# Mutating a minibinder against the Maedi visna virus integrase

Our target was the integrase catalytic domain of the Maedi visna virus Gag-Pol polyprotein.

Target sequence: ENKMPSTLRGSNKRGIDHWQVDYTHYEDKIILVWVETNSGLIYAERVKGETGQEFRVQTMKWYAMFAPKSLQSDNGPAFVAESTQLLMKYLGIEHTTGIPWNPQSQALVERTHQTLKNTLEKLIPMFNAFESALAGTLITLNIKRKGGLGTSPMDIFIFNK

Starting binder sequence: MTRRERAIKINKRLLRFVEEFKENVDEVSDEKFQVFLQYMKGVNEYFDGVQEELGSPELKELMKEIKKLVKEAVEKKKAQ

Predicted starting complex, target first:
Amino acid sequence: ENKMPSTLRGSNKRGIDHWQVDYTHYEDKIILVWVETNSGLIYAERVKGETGQEFRVQTMKWYAMFAPKSLQSDNGPAFVAESTQLLMKYLGIEHTTGIPWNPQSQALVERTHQTLKNTLEKLIPMFNAFESALAGTLITLNIKRKGGLGTSPMDIFIFNK
Amino acid sequence: MTRRERAIKINKRLLRFVEEFKENVDEVSDEKFQVFLQYMKGVNEYFDGVQEELGSPELKELMKEIKKLVKEAVEKKKAQ
């Protein structure tokens, strides 16, 4: 079901503490990618599969790290699983599935995924492990200031800019 | 760009970010401050591993200064 989450109605049209999650693939590797829609801040981990159990483990890590309020995902099996829905209710996260409502935040998320893969491609030859290249990519993107003088996703996230 | 050069460039960006964070820490909610600390813990652990492999004196000094500034931000936050 696709409807606007409560954190995006009324005064919070900016999507503060509202995240989107999806899987992406780089070669034979599966990456679970979370994007904060106001800031473009990225969290990502390589996962072994798209199972509900592994998703819920990653959800706990994401929740503990970012104190999120709401989440948008597609209707993939891990996201719609009953145990996943129960976890989201337990954590107090408003979880909406289906097609994202806000075109501006969707454009930001799509650009972020593209930039993630482009940067990862450049960093992979420089590291011994894929996970190290992924971590380095996230650090680079989250602190990078547009044009060297603007604000970074981390600046926006931390200071509610 | 070499791995050493990229690590140095990233840590120069981190240094600037942490400096600005410290100067504005009074505008940061307790919740977002804890996010910052957890994020910087991960960053520090990552670059400790990179430095162990690279052995760069420039990177070592940048990392030392970043860690110092994080500690100062914690102290400034506590003084509030």
């Amino acid at each position: 079901e696709n409807k606007m989450p409560s954190t995006l109605r009324g005064s919070n049209k900016r999507g503060i503490d509202h995240w989107q999650v999806d899987y992406t693939h780089y070669e034979d590797k599966i990456i679970l990618v979370w994007v904060e829609t106001n800031s473009g801040l990225i969290y990502a981990e390589r996962v072994k599969g798209e199972t509900g159990q592994e998703f819920r483990v990653q959800t706990m890590k994401w929740y503990a790290m970012f104190a999120p309020k709401s989440l948008q995902s597609d209707n993939g099996p891990a996201f719609v699983a009953e145990s996943t829905q129960l976890l989201m209710k337990y954590l107090g996260i408003e979880h909406t599935t289906g097609i994202p409502w806000n075109p501006q935040s969707q454009a930001l998320v799509e650009r972020t995924h593209q930039t993630l893969k482009n940067t990862l491609e450049k960093l992979i030859p420089m590291f011994n492990a894929f996970e190290s290249a992924l971590a380095g990519t996230l650090i680079t993107l989250n602190i990078k200031r547009k044009g060297g003088l603007g604000t970074s996703p981390m600046d926006i996230f931390i200071f509610n800019k | 760009m070499t791995r050493r050069e990229r690590a140095i460039k990233i840590n120069k960006r981190l240094l600037r970010f942490v400096e600005e964070f410290k100067e504005n820490v009074d505008e940061v909610s307790d919740e977002k401050f804890q996010v910052f600390l957890q994020y910087m813990k991960g960053v520090n652990e990552y670059f400790d591993g990179v430095q162990e492999e690279l052995g760069s004196p420039e990177l070592k000094e940048l990392m030392k200064e970043i860690k110092k500034l994080v500690k100062e931000a914690v102290e400034k936050k506590k003084a509030q």

Every structure and binding outcome here was predicted by computer, and none was measured.

## Asn24 to Arg

Predicted binding by the Asn24 to Arg variant far surpassed that of the starting binder. This position, in the binder's first helix, lay against the target's Phe159 both before and after. Arginine's long chain and flat tip may cover an aromatic ring better than a short amide can. This design became the reference, meaning the best so far, on which the next mutations were made.

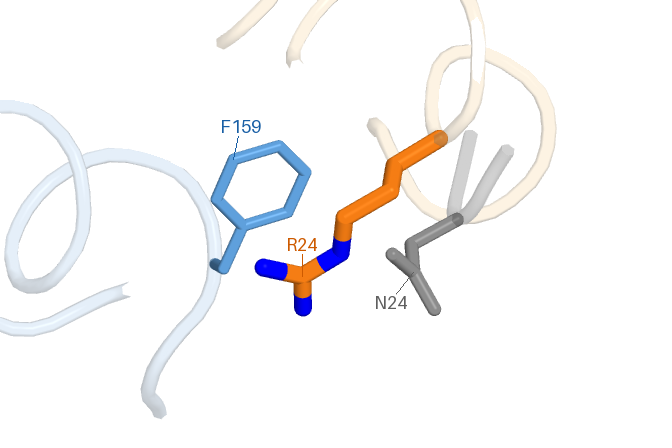
Asn24 to Arg beside the target's Phe159, with the old side chain gray, the new one orange and the target blue. Dashes in these pictures mark polar contacts in a single prediction; the text follows the consensus of the predictions, so the two can differ.

## Gly42 to Ser

Relative to the reference, Gly42 to Ser made the predicted interaction much weaker. The glycine, in the binder's second helix, only grazed the target's Ala135, and with serine the binder could not be placed reliably. Perhaps there was no room for even a small side chain.

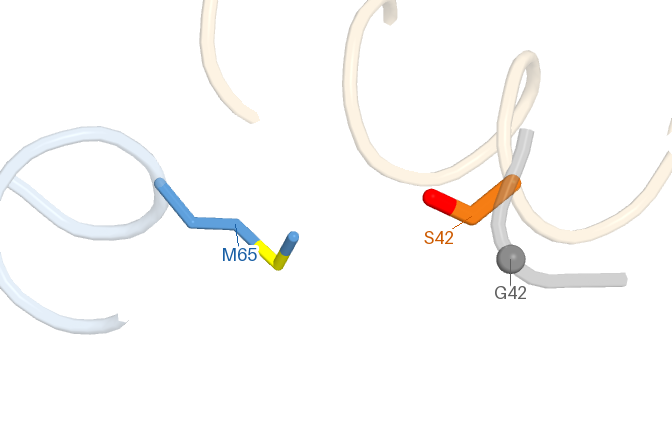
Gly42 to Ser, shown with the target's Met65.

## Val50 to Met

The Val50 to Met design was expected to bind far less tightly than the reference. Both side chains rested on the target's Phe127, but the binder's Arg3 lost its hold on the target's Pro125. We might infer that the longer, more flexible methionine disturbed the fit nearby.

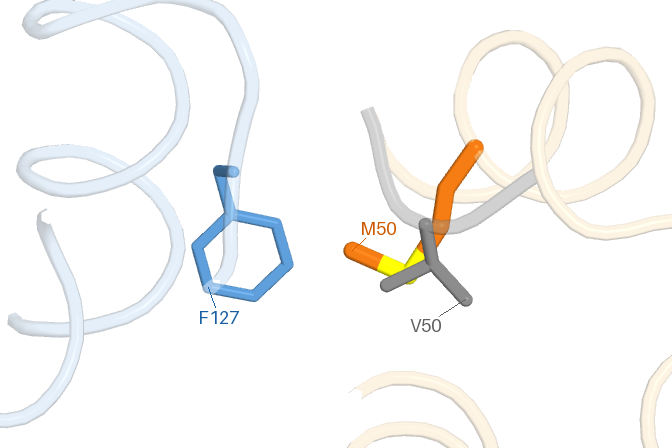
Val50 to Met beside the target's Phe127.

## Glu52 to His

After Glu52 to His, the modelled binder held the target more loosely than the reference did. Glutamate had brushed Asn128 of the target, whereas histidine found no lasting partner. The binder's Glu45 also lost a hydrogen bond to the target's Ser132, so the cost may have been indirect.

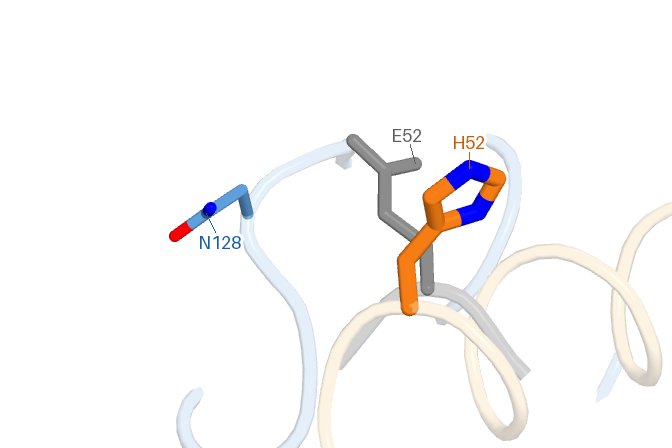
Glu52 to His, shown with the target's Asn128.

## Val28 to Met

Computed binding by the Val28 to Met variant trailed that of the reference by a wide margin. From the loop between the binder's first two helices, either residue reached the target's Ile158 and Phe159. Those unchanged partners explained little, although compact valine may have fitted them more neatly.

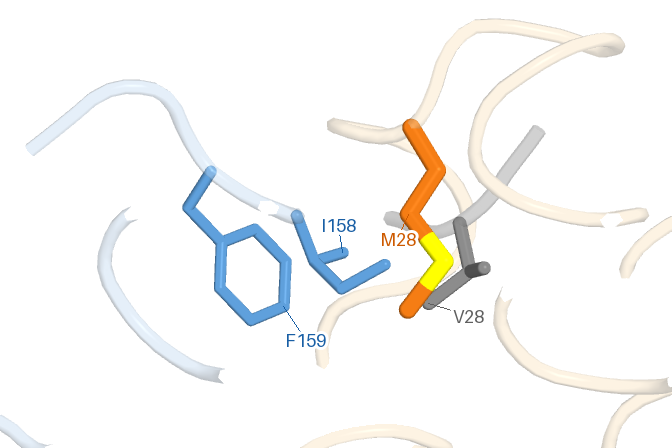
Val28 to Met beside the target's Ile158 and Phe159.

## Leu54 to Ile

Compared with the reference, Leu54 to Ile greatly weakened the predicted interaction. Leucine, in the second helix, had leaned on the target's Met126, and isoleucine kept no consistent contact. Notice that these residues are the same size. Moving the branch toward the backbone probably took the side chain out of reach.

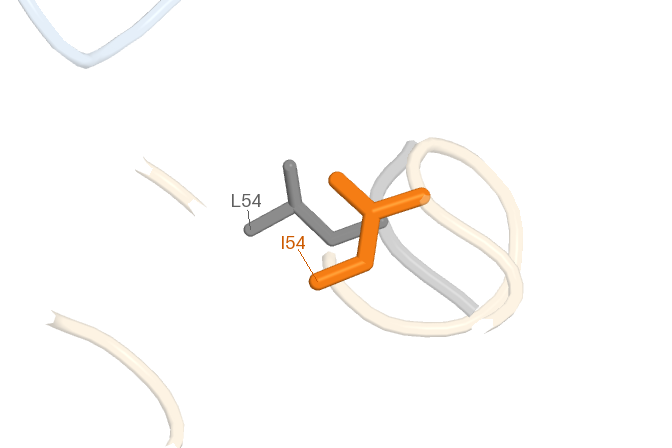
Leu54 to Ile, with the old binder laid onto the new pose and no target residue near enough to draw.

## Arg6 to Val, Val28 to Met and Lys32 to Asp

The design combining Arg6 to Val, Val28 to Met and Lys32 to Asp was predicted to bind much less tightly than the reference. Arg6 had lain along the target's Lys122, Leu123 and Met126, and Lys32 had hydrogen-bonded to the target's backbone at Phe157. The new complex was too uncertain to interpret. Val28 to Met had been costly alone, but we could not apportion the blame here.

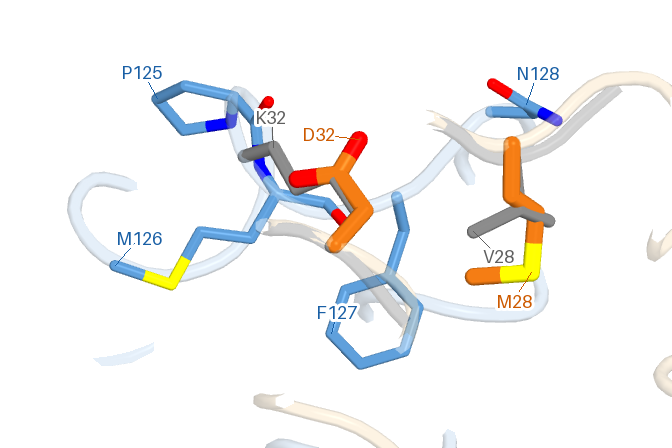
Lys32 to Asp and Val28 to Met, with the old binder laid onto the new pose and the target's Pro125, Met126, Phe127 and Asn128 drawn.

## Tyr39 to Phe

After Tyr39 to Phe, the binder was predicted to grip the target far more tightly than the reference did. Tyrosine, in the second helix, had sat on the target's Ile143 and Met154. Phenylalanine kept both and added the target's Ile139. Burying a hydroxyl without a partner is expensive, so removing it probably suited this greasy patch. The new reference carried Arg24 and Phe39.

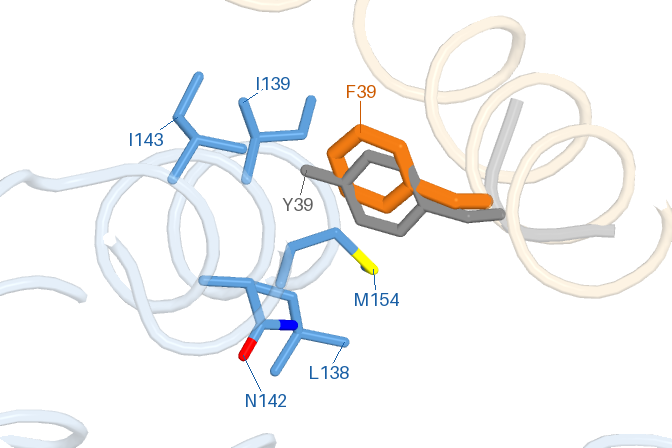
Tyr39 to Phe among the target's Leu138, Ile139, Asn142, Ile143 and Met154.

## Tyr46 to Phe

Modelled binding by the Tyr46 to Phe variant fell short of that of the reference. This second-helix ring still covered the target's Phe127, Ala135, Gly136 and Ile139, and now met Ser132 too, so its own packing did not explain the loss. Possibly this site, unlike that of position 39, favored a polar tip.

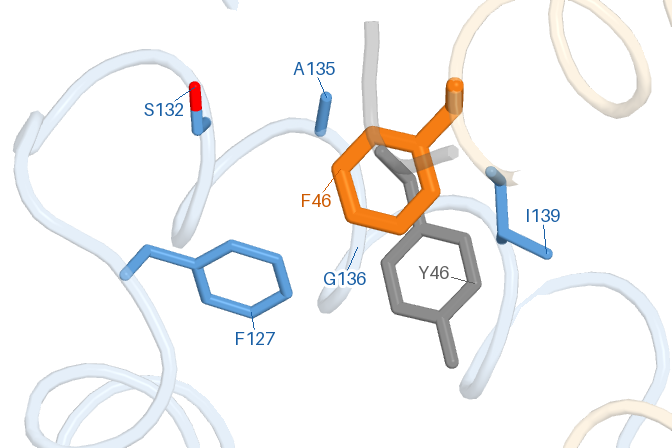
Tyr46 to Phe with the target's Phe127, Ser132, Ala135, Gly136 and Ile139.

## Arg3 to Leu, Gln38 to Lys and Gly49 to Glu

Relative to the reference, Arg3 to Leu, Gln38 to Lys and Gly49 to Glu left the predicted interaction about the same. Leu3 stayed on the target's Pro125 and Met126 but lacked arginine's hydrogen bond. Lys38 gained one to the target's backbone at Ala64, and Glu49 another to its Ser132. Gains and losses may have cancelled, and the reference stood.

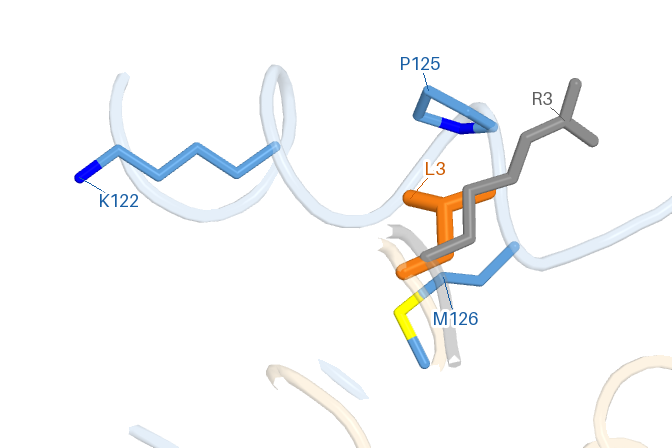
Arg3 to Leu with the target's Lys122, Pro125 and Met126.

## Glu20 to Trp, Glu31 to Trp and Glu52 to Gln

The design with Glu20 to Trp, Glu31 to Trp and Glu52 to Gln was expected to bind about as well as the reference. Trp20 gave up a salt bridge with the target's Arg145 for broad packing that reached Leu149 and Phe159. Trp31 settled onto the target's Phe66, Ala67 and Phe157, while Gln52 had no regular partner. More contact brought no net benefit, and none of these mutations was kept.

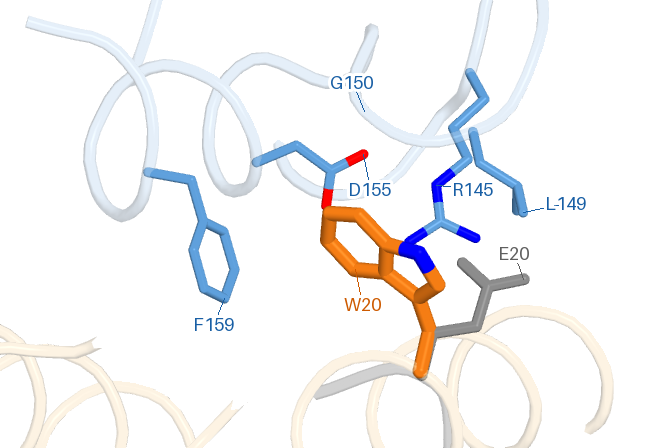
Glu20 to Trp with the target's Arg145, Leu149, Gly150, Asp155 and Phe159.

## Ile10 to Gly, Arg24 to Asn and Tyr46 to Ile

After Ile10 to Gly, Arg24 to Asn and Tyr46 to Ile, the binder's computed hold was far looser than that of the reference. Glycine lost isoleucine's contact with the target's Leu123, and it tends to destabilize helices. Asn24 undid an earlier gain, and Ile46 kept tyrosine's partners without its ring or hydroxyl. Any of these could have contributed.

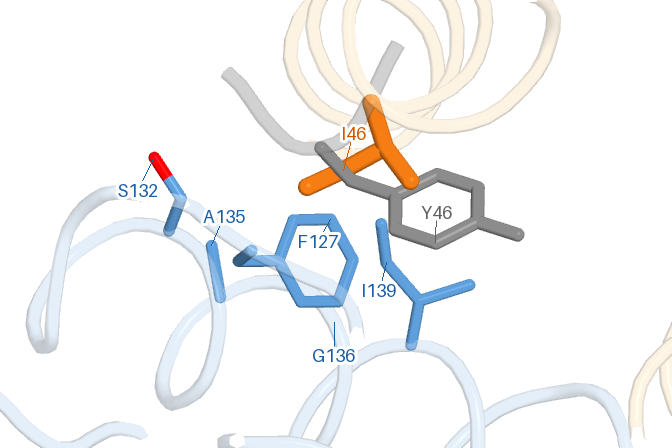
Tyr46 to Ile with the target's Phe127, Ser132, Ala135, Gly136 and Ile139.

## Glu20 to Arg

Predicted binding by the Glu20 to Arg variant resembled that of the reference, which stayed in place. Why would reversing a charge matter so little? The target offered both signs here. Glutamate had paired with its Arg145, and arginine paired with its Asp155 while remaining near Arg145. One salt bridge apparently stood in for the other.

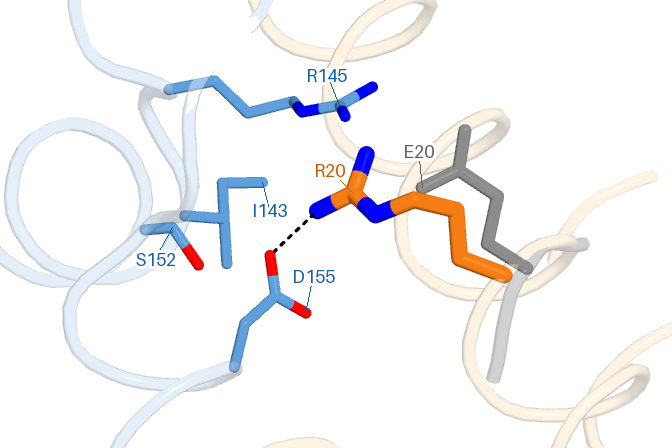
Glu20 to Arg with the target's Ile143, Arg145, Ser152 and Asp155.

## Arg6 to Asn, Arg24 to Ile and Leu54 to Val

Against the reference, Arg6 to Asn, Arg24 to Ile and Leu54 to Val made the modelled interaction much weaker. The short Asn6 kept the target's Met126 but lost Lys122 and Leu123. Ile24 still met the target's Phe159, and Val54 lost leucine's faint touch on Met126. Every side chain had shortened, so lost reach was a plausible cause, though no mutation was isolated.

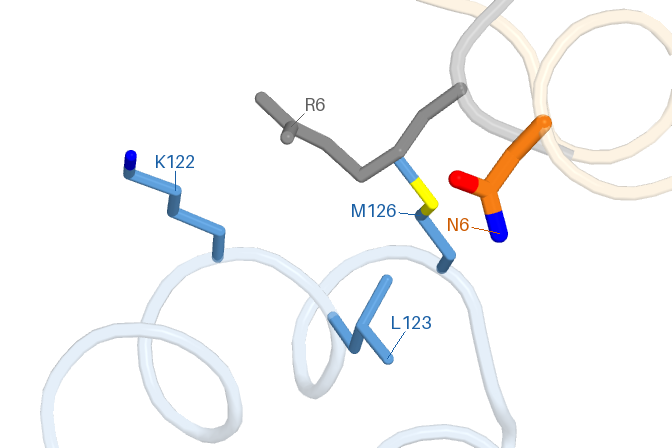
Arg6 to Asn with the target's Lys122, Leu123 and Met126.

## Tyr46 to Gln

The Tyr46 to Gln design was predicted to bind roughly as tightly as the reference. Glutamine let go of the target's Phe127 and Gly136 but hydrogen-bonded to its Ser132. Recall that phenylalanine had kept the ring and fared worse. Together, these designs suggested that a polar group mattered here. The reference retained tyrosine.

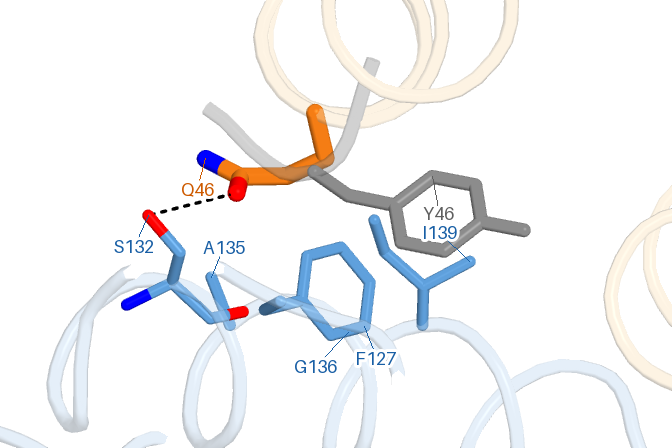
Tyr46 to Gln with the target's Phe127, Ser132, Ala135, Gly136 and Ile139.

## Arg6 to Trp, Glu20 to Arg and Phe39 to Trp

After Arg6 to Trp, Glu20 to Arg and Phe39 to Trp, the binder was expected to hold on slightly more tightly than the reference did. Trp6 removed a positive charge near the target's Lys122, kept Leu123 and Met126, added Phe127 and Gly136, and hydrogen-bonded to Thr140. Arg20 again paired with the target's Asp155, while Trp39 kept the target's Ile143 and Met154 but lost Ile139. It was tempting to credit Trp6, but it was never tried alone. All three mutations entered the new reference.

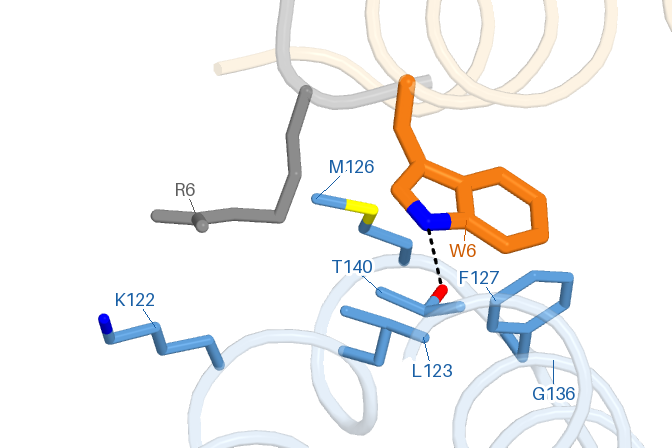
Arg6 to Trp with the target's Lys122, Leu123, Met126, Phe127, Gly136 and Thr140.

## Trp6 to Phe, Glu27 to Trp and Lys32 to Asp

With Trp6 to Phe, Glu27 to Trp and Lys32 to Asp, computed binding resembled that of the reference. Phe6 preserved tryptophan's packing without the bond to the target's Thr140, and Trp27 reached the target's Phe159. Asp32 exchanged lysine's partners, including the target's Asp17, for a salt bridge with its Lys161. These changes may have offset one another, and they were not carried forward.

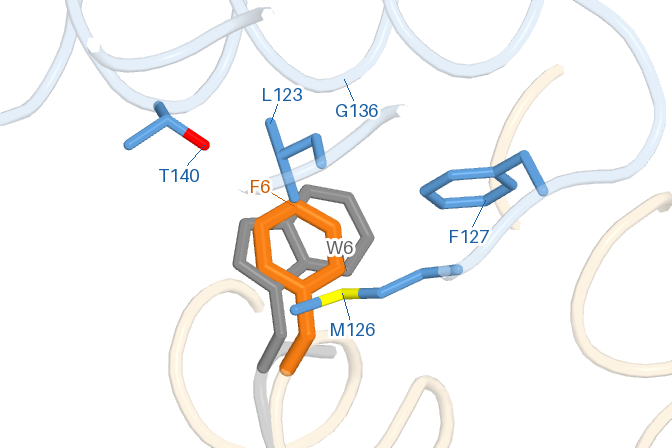
Trp6 to Phe with the target's Leu123, Met126, Phe127, Gly136 and Thr140.

## What the predictions favored

The best design overall carried Arg6 to Trp, Glu20 to Arg, Asn24 to Arg and Tyr39 to Trp, and its predicted binding far surpassed that of the starting binder.

Its sequence: MTRREWAIKINKRLLRFVERFKERVDEVSDEKFQVFLQWMKGVNEYFDGVQEELGSPELKELMKEIKKLVKEAVEKKKAQ

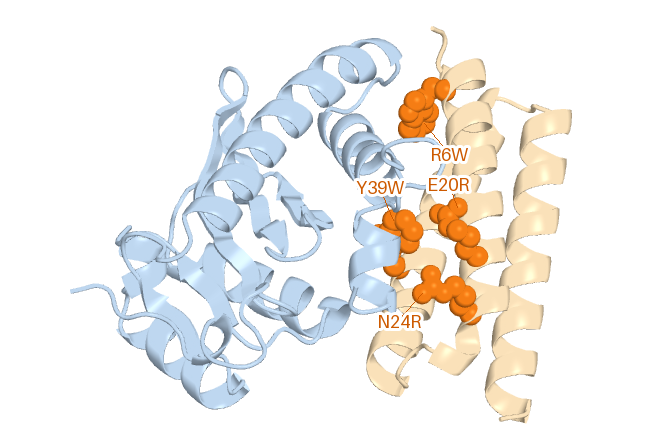
The whole final complex, with the target pale blue, the binder pale orange and the side chains that differ from the start as orange spheres.

So what did this target want? The predictions most clearly favored arginine at binder position 24, against the target's Phe159, and an aromatic ring without a hydroxyl at 39, against its Ile143 and Met154. At 46 they favored packing combined with a polar group near the target's Ser132, from tyrosine or glutamine. An aromatic residue at 6 appeared to suit the target's Leu123, Met126 and Phe127, although that evidence came only from combined mutations. Position 20 accepted either charge.

The predictions also favored leaving the binder's Val28, Gly42, Val50, Glu52 and Leu54 alone. The substitutions they argued against were methionine at 28 or 50, serine at 42, phenylalanine at 46, histidine at 52, and a side chain branched next to the backbone at 54.